The target is a DUF5348 domain-containing protein from Nocardiopsis.

Target sequence: MTGTLITKKSDIPASGRLGVWQGGEFSWYPHDAHEGYYYCQILGDGGDVVWRTTFDGRFLRELIMWKVERGLFRRRCEPLHTTQQVTRDR

Starting minibinder sequence: SESEEAYEFIKEILELTTRYIERYLKTYPYSEKKRKILESYIPIFKEAVESKEKRKEFLEKIKNNGDNFFEMLFRAINQ

Here is the predicted structure of the unmutated complex.
Amino acid sequence: MTGTLITKKSDIPASGRLGVWQGGEFSWYPHDAHEGYYYCQILGDGGDVVWRTTFDGRFLRELIMWKVERGLFRRRCEPLHTTQQVTRDR
Amino acid sequence: SESEEAYEFIKEILELTTRYIERYLKTYPYSEKKRKILESYIPIFKEAVESKEKRKEFLEKIKNNGDNFFEMLFRAINQ
């Protein structure tokens, strides 16, 4: 219903979130100053951000596909909510 | 514990990043200076891939340098 099934690199939207198989979530959205780069976050089971980084978009898409193909990420990519982005800075 | 998922995620990131760097070193004619910088990451990443304790140390170091380590790395690769 919502979200996109990721089966190939071209399915990967500019922002989104993917469930991690054993719990937690990986999310990304475009960098506000560095074109072609993306803020990326890993959330644990409790919803806390356990790691934050910035990846180049080419690498990010390779990473997502690699993890989806190995069953480490779920294939359903949900859209980011404005609330999730705002609460990121607490 | 609560960081276990992050440590396994980091392992896979380091594996992929290592292959990425190795591919570019074989195909792109970097300057001598930049080649040495990029080559210096490979043994560090490979050690962290093989050792959970080294991954923990690695994650703590890049957290202390903010969230920009991989951005700086990819800028170096792409330039």

Every structure and binding outcome described here is computed, and none has been measured.

## Variant 1

The binder with Glu5→Arg + Tyr24→Glu is predicted to bind the target more avidly than the starting design. In the binder's first helix, Glu5 lies near the similarly charged target Asp45, whereas Arg5 forms a salt bridge with it and a hydrogen bond to the backbone of target Gln22. Glu24 replaces the tyrosine's hydrogen bond to target Arg58 with a salt bridge. Better charge pairing probably explains their joint effect, and this variant becomes the working design.

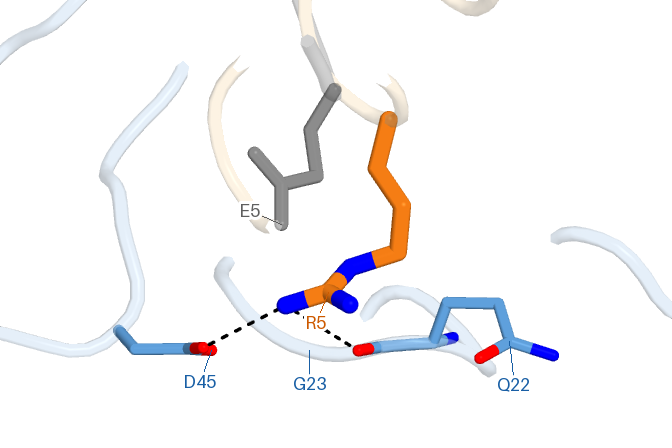
Glu5→Arg, with the old side chain in gray, the new one in orange, and target Gln22, Gly23 and Asp45 in blue. Here and below, any dashes link polar atoms that lie close in one sampled model; a bond that most other predictions lack is treated as absent in the text.

## Variant 2

With Arg5→Leu + Glu24→Gln + Phe70→Ile, predicted affinity is greatly diminished versus the working design. The complex cannot be modelled reliably, so its new contacts are unknown. Neutral side chains cannot keep the salt bridges just acquired, and isoleucine lacks the ring that Phe70 rests against target Trp51 and Phe55. Any of these changes could contribute.

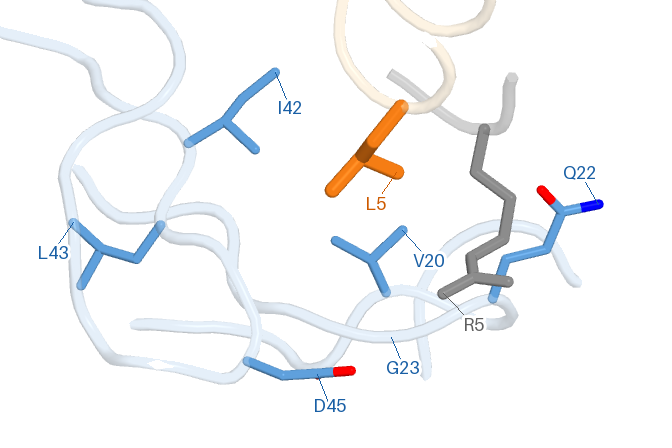
Arg5→Leu near target Gln22, Ile42 and Asp45.

## Variant 3

Against the working design, Glu71→Pro is expected to lose heavily on binding. Glu71, in the binder's fourth helix, hydrogen-bonds to target His34 and pairs backbone to backbone with target Thr54. Proline still touches Thr54 but makes neither bond, plausibly because it has no polar side chain or amide hydrogen and constrains the helix.

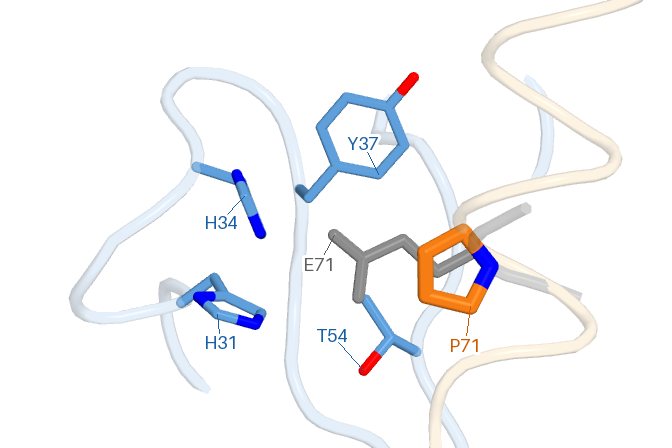
Glu71→Pro beside target His34, Tyr37 and Thr54.

## Variant 4

The Ile62→Glu variant is modelled as binding about as well as the working design, and is not adopted. From the binder's third helix, glutamate preserves the isoleucine's contact with target Trp51 and adds hydrogen bonds to target Trp51 and Thr53. These may only repay the cost of drawing a charged group partly out of water.

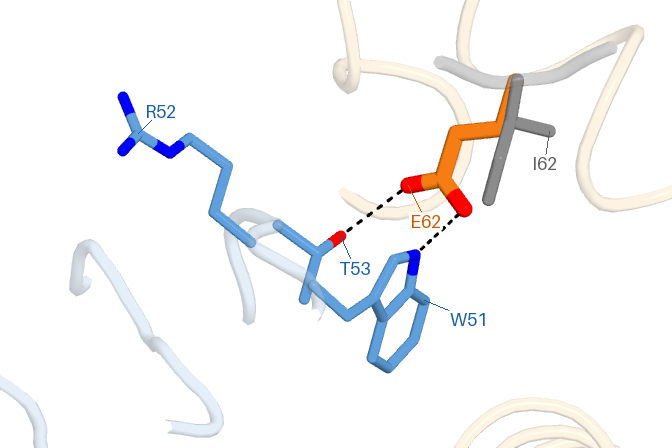
Ile62→Glu with target Trp51, Arg52 and Thr53.

## Variant 5

Applying Ile10→Val + Arg19→His + Phe74→Tyr yields a far looser predicted binder, with no dependable placement on the target. In the working design, Ile10 contacts target Trp51, Arg19 only grazes target Trp66, and Phe74 lies against target Phe55, Asp56 and Phe59. An added hydroxyl may fit poorly at that largely aromatic site, although the three substitutions cannot be judged separately.

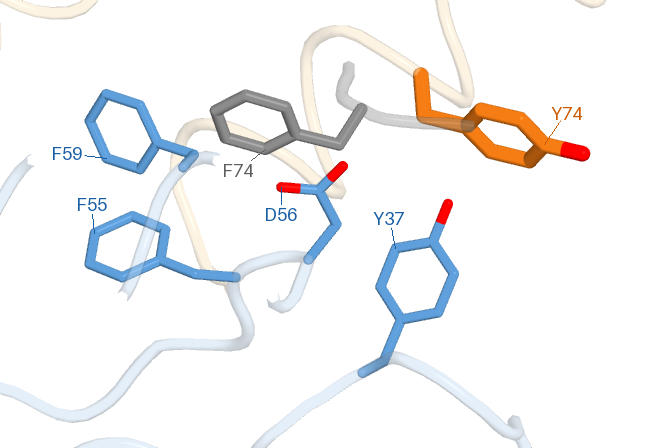
Phe74→Tyr superimposed on the working design's pose, with target Phe55, Asp56 and Phe59.

## Variant 6

The Tyr20→Thr + Glu71→Asn variant is expected to show much weaker binding than the working design. Its binding geometry is uncertain. Tyr20 normally hydrogen-bonds to target Arg58 and covers target Phe59 and Glu62, a span probably beyond threonine. Asparagine, shorter than glutamate, may likewise fall short of target His34.

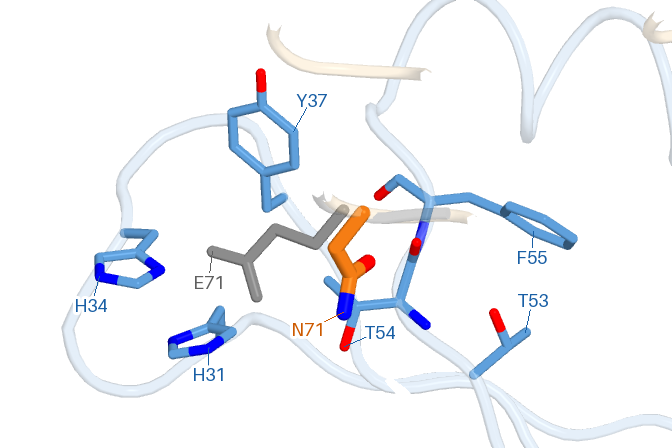
Glu71→Asn overlaid on the working design's pose, near target His34 and Thr54.

## Variant 7

The binder with Phe9→Trp + Leu16→Ile + Phe70→Arg is predicted to bind far less avidly than the working design. No credible complex emerges. Tryptophan may crowd the site Phe9 occupies among target Phe26, Ile42, Lys67 and Phe73, while isoleucine reshapes the side chain facing target Phe59, Leu63 and Trp66. Arg70 would also bring a charge against the rings of target Trp51 and Phe55.

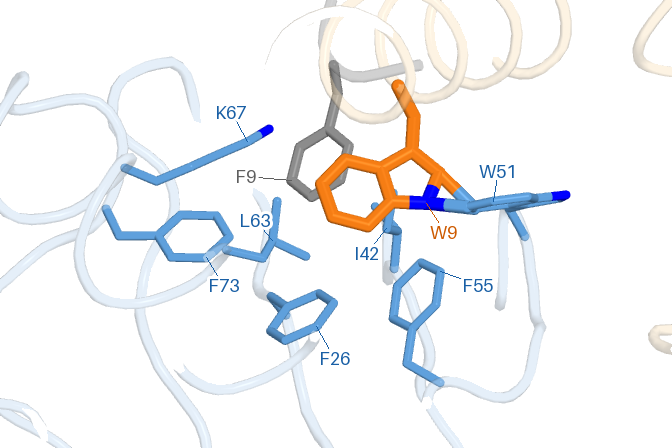
Phe9→Trp among target Phe26, Ile42, Lys67 and Phe73.

## Variant 8

With Ile13→Val + Tyr20→Phe + Thr27→Lys, computed affinity improves over the working design, and all three are carried forward. Although smaller, Val13 keeps its contacts with target Trp51 and Phe55 and adds Phe59 and Leu63. Phe20 gives up the hydrogen bond to target Arg58 but lies against that residue, as well as Phe59 and Glu62.

Lys27 approaches the like charge of target Arg58, where threonine made no lasting contact. Closer nonpolar packing may outweigh this repulsion, since binder Phe9 also gains contact with target Leu63, but no single substitution can be credited.

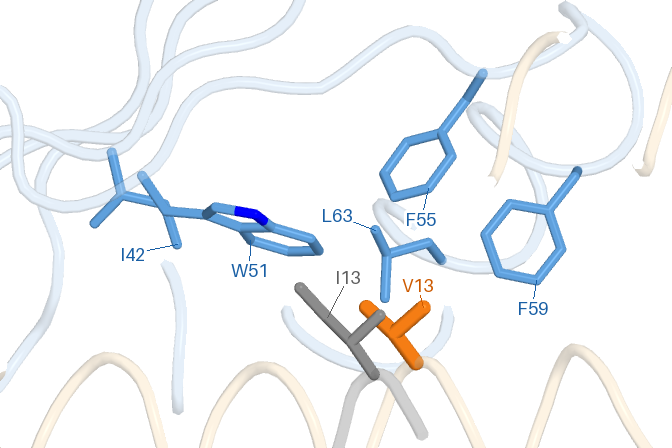
Ile13→Val with target Trp51, Phe55, Phe59 and Leu63.

## Variant 9

Against the working design, Phe70→Ser loses by a wide margin on predicted binding. Small, polar serine replaces the ring that meets target Trp51 and Phe55, and the binder can no longer be placed with confidence. Because the substitution is made alone, it points directly to Phe70 as a likely hydrophobic anchor.

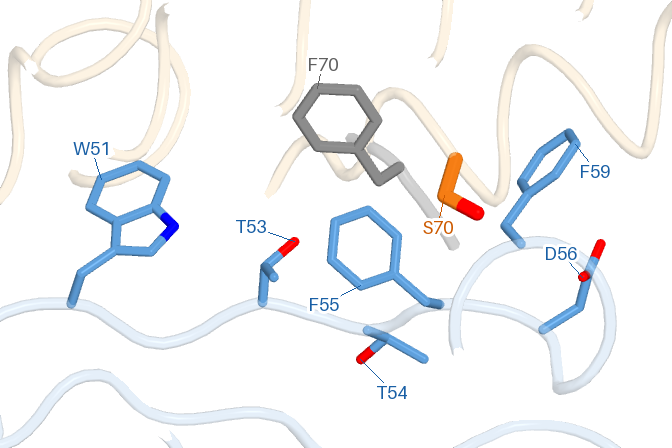
Phe70→Ser facing target Trp51 and Phe55.

## Variant 10

The Phe20→Val + Ile62→Val + Phe74→Arg variant is modelled as binding the target far worse. Val20 retains target Phe59 but loses Arg58 and Glu62, and Val62 loses a marginal contact with target Trp51. Arg74 finds no stable partner where phenylalanine met target Phe55, Asp56 and Phe59. The binder shifts, and its Val13 and Phe70 separate from target Trp51, suggesting that one or both lost rings help hold it in position.

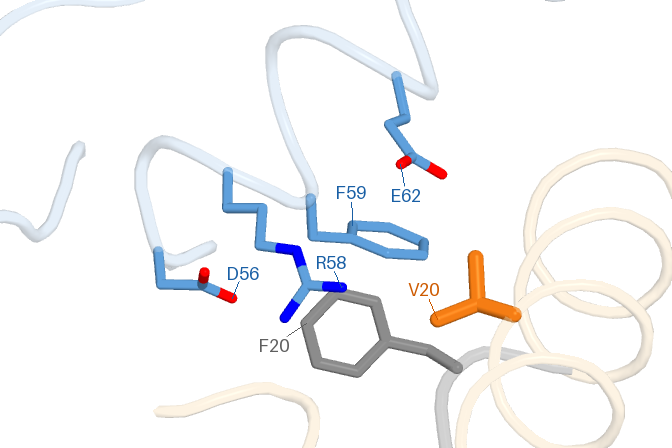
Phe20→Val near target Arg58, Phe59 and Glu62.

## Variant 11

Applying Ala6→Leu yields a tighter predicted binder, which becomes the working design. Alanine, early in the first helix, only brushes target Val50, whereas leucine reaches target Trp51. The larger nonpolar side chain probably covers more of the indole ring, even though binder Val13 loses contact with it.

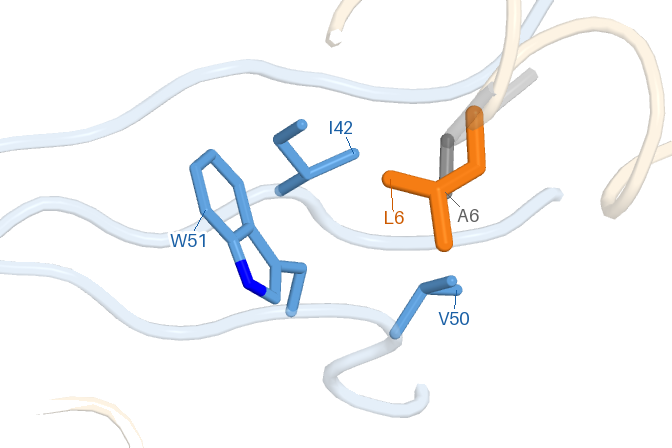
Ala6→Leu beside target Ile42, Val50 and Trp51.

## Variant 12

The Glu12→Tyr + Arg23→Thr + Phe74→Tyr variant is expected to show far weaker binding than the working design. It gives no trustworthy complex, and its neutral residues cannot reproduce the salt bridges from Glu12 to target Lys67 and from Arg23 to target Glu62. Tyr74 again accompanies a large loss, which casts suspicion on it without isolating its effect.

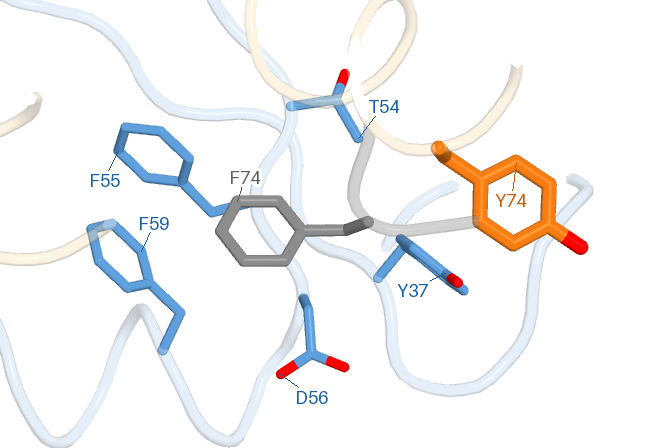
Phe74→Tyr superimposed on the working design's pose, with target Tyr37, Phe55, Asp56 and Phe59.

## Variant 13

The binder with Phe9→Ile is predicted to bind less avidly than the working design. Isoleucine keeps target Ile42 and Trp51 but exchanges target Phe26, Leu63 and Lys67 for Trp21 and Gln22. The salt bridge from binder Arg5 to target Asp45 also disappears. Hydrophobicity alone seems insufficient here, and the phenyl ring's shape and reach probably matter.

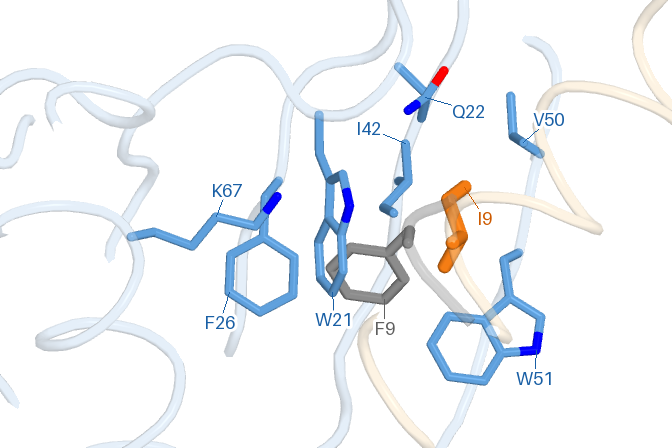
Phe9→Ile among target Trp21, Gln22, Phe26, Ile42 and Trp51.

## Variant 14

With Val13→Ile + Leu16→Val + Ala76→Leu, computed affinity is essentially retained, and the working design stands. Ile13 keeps target Phe55 and trades Phe59 for Trp51 and Leu63. Val16 preserves the leucine's contacts with target Phe59, Leu63 and Trp66 and adds Glu62, while position 76 stays off the interface. The larger residue at 13 may offset the smaller one at 16.

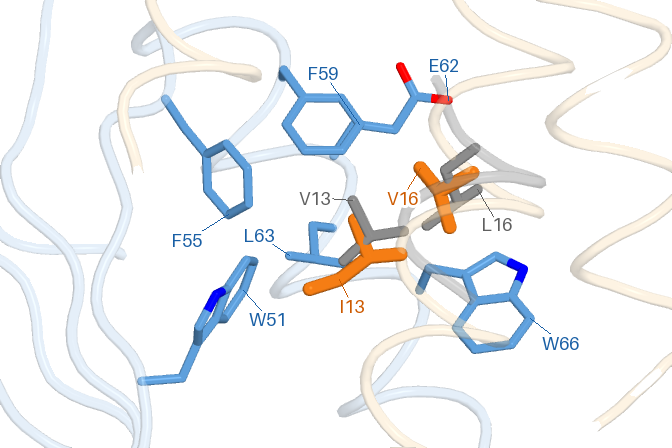
Leu16→Val and Val13→Ile with target Trp51, Phe55, Phe59, Leu63 and Trp66.

## Variant 15

Against the working design, Val13→Ile + Glu24→Lys + Glu71→Pro is expected to lose badly on binding. Ile13 exchanges target Phe59 for Trp51, and Lys24 turns the salt bridge with target Arg58 into a meeting of like charges. Pro71 again lacks the hydrogen bonds to target His34 and Thr54. Given its effect alone, proline could account for much of the loss.

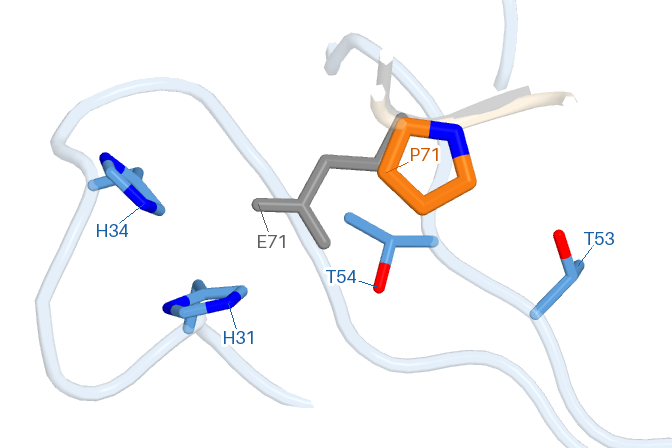
Glu71→Pro near target His31, His34, Thr53 and Thr54.

## Variant 16

The Glu2→Asp + Phe9→Gln + Phe70→Trp variant is modelled as binding much worse than the working design. Asp2 keeps the hydrogen bond to the backbone of target Asp45, and Trp70 still meets target Trp51 and Phe55. Gln9, however, retains only target Ile42 from the phenylalanine's broad site. That loss is the most visible explanation, although the bulk of Trp70 may contribute.

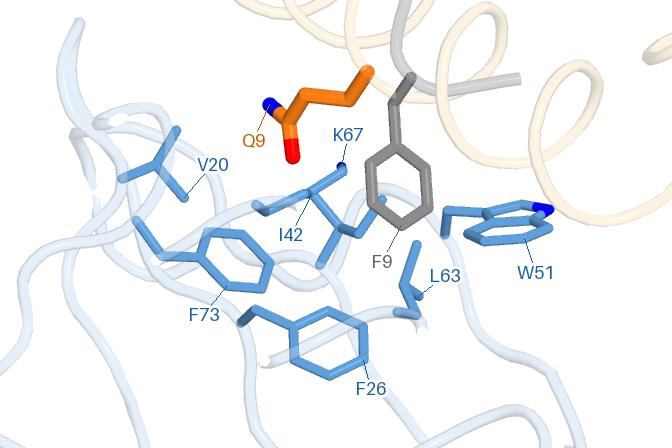
Phe9→Gln among target Phe26, Ile42, Trp51, Leu63 and Lys67.

## Variant 17

Applying Val13→Ile + Glu15→Ile + Ser40→Arg yields a binder predicted to be roughly equivalent to the working design, which is kept. Ile13 touches target Phe55 and Phe59 just as valine does, and positions 15 and 40 make no persistent target contact before or after. Position 13 thus appears to accept either branched residue.

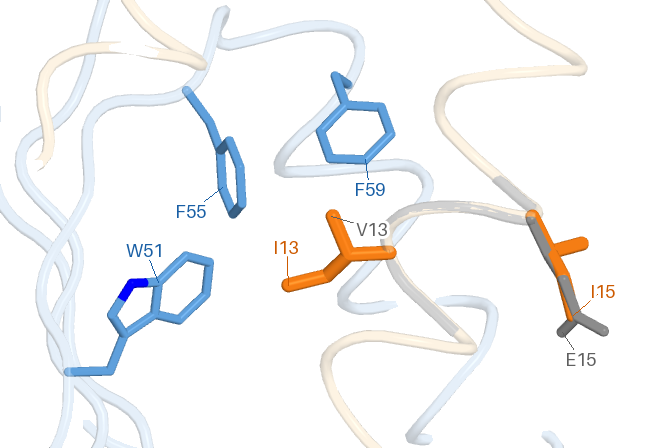
Val13→Ile and Glu15→Ile with target Trp51, Phe55 and Phe59.

## The final design

The best design overall is variant 11, which carries Glu5→Arg + Ala6→Leu + Ile13→Val + Tyr20→Phe + Tyr24→Glu + Thr27→Lys. Its interface is modelled with confidence, and its predicted binding is far better than that of the starting design.

Final sequence: SESERLYEFIKEVLELTTRFIERELKKYPYSEKKRKILESYIPIFKEAVESKEKRKEFLEKIKNNGDNFFEMLFRAINQ

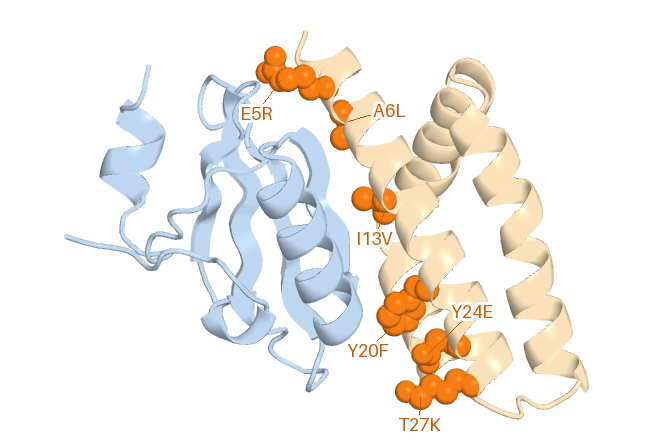
The final complex, with the target in pale blue, the binder in pale orange and the substituted side chains as orange spheres.

The predictions favor a binder that covers target Trp51, Phe55 and Phe59 with nonpolar side chains. Single substitutions support phenylalanine at binder positions 9 and 70 and leucine at 6, while the case for phenylalanine at 20 and 74 rests on combined changes. Aliphatic residues at 10, 13, 16 and 59 complete this surface, with some latitude at 13 and 16, and position 62 tolerates glutamate.

Around this core, the predictions favor complementary charges: binder Arg5, Glu12, Arg23 and Glu24 opposite target Asp45, Lys67, Glu62 and Arg58, respectively. They also favor keeping binder Glu71 bonded to target His34 and the backbone of target Thr54. They argue most directly against proline at 71, serine at 70 and isoleucine at 9. On the less direct evidence of combined substitutions, they also discourage breaking the salt bridges or placing polar or charged groups at 9 and 74.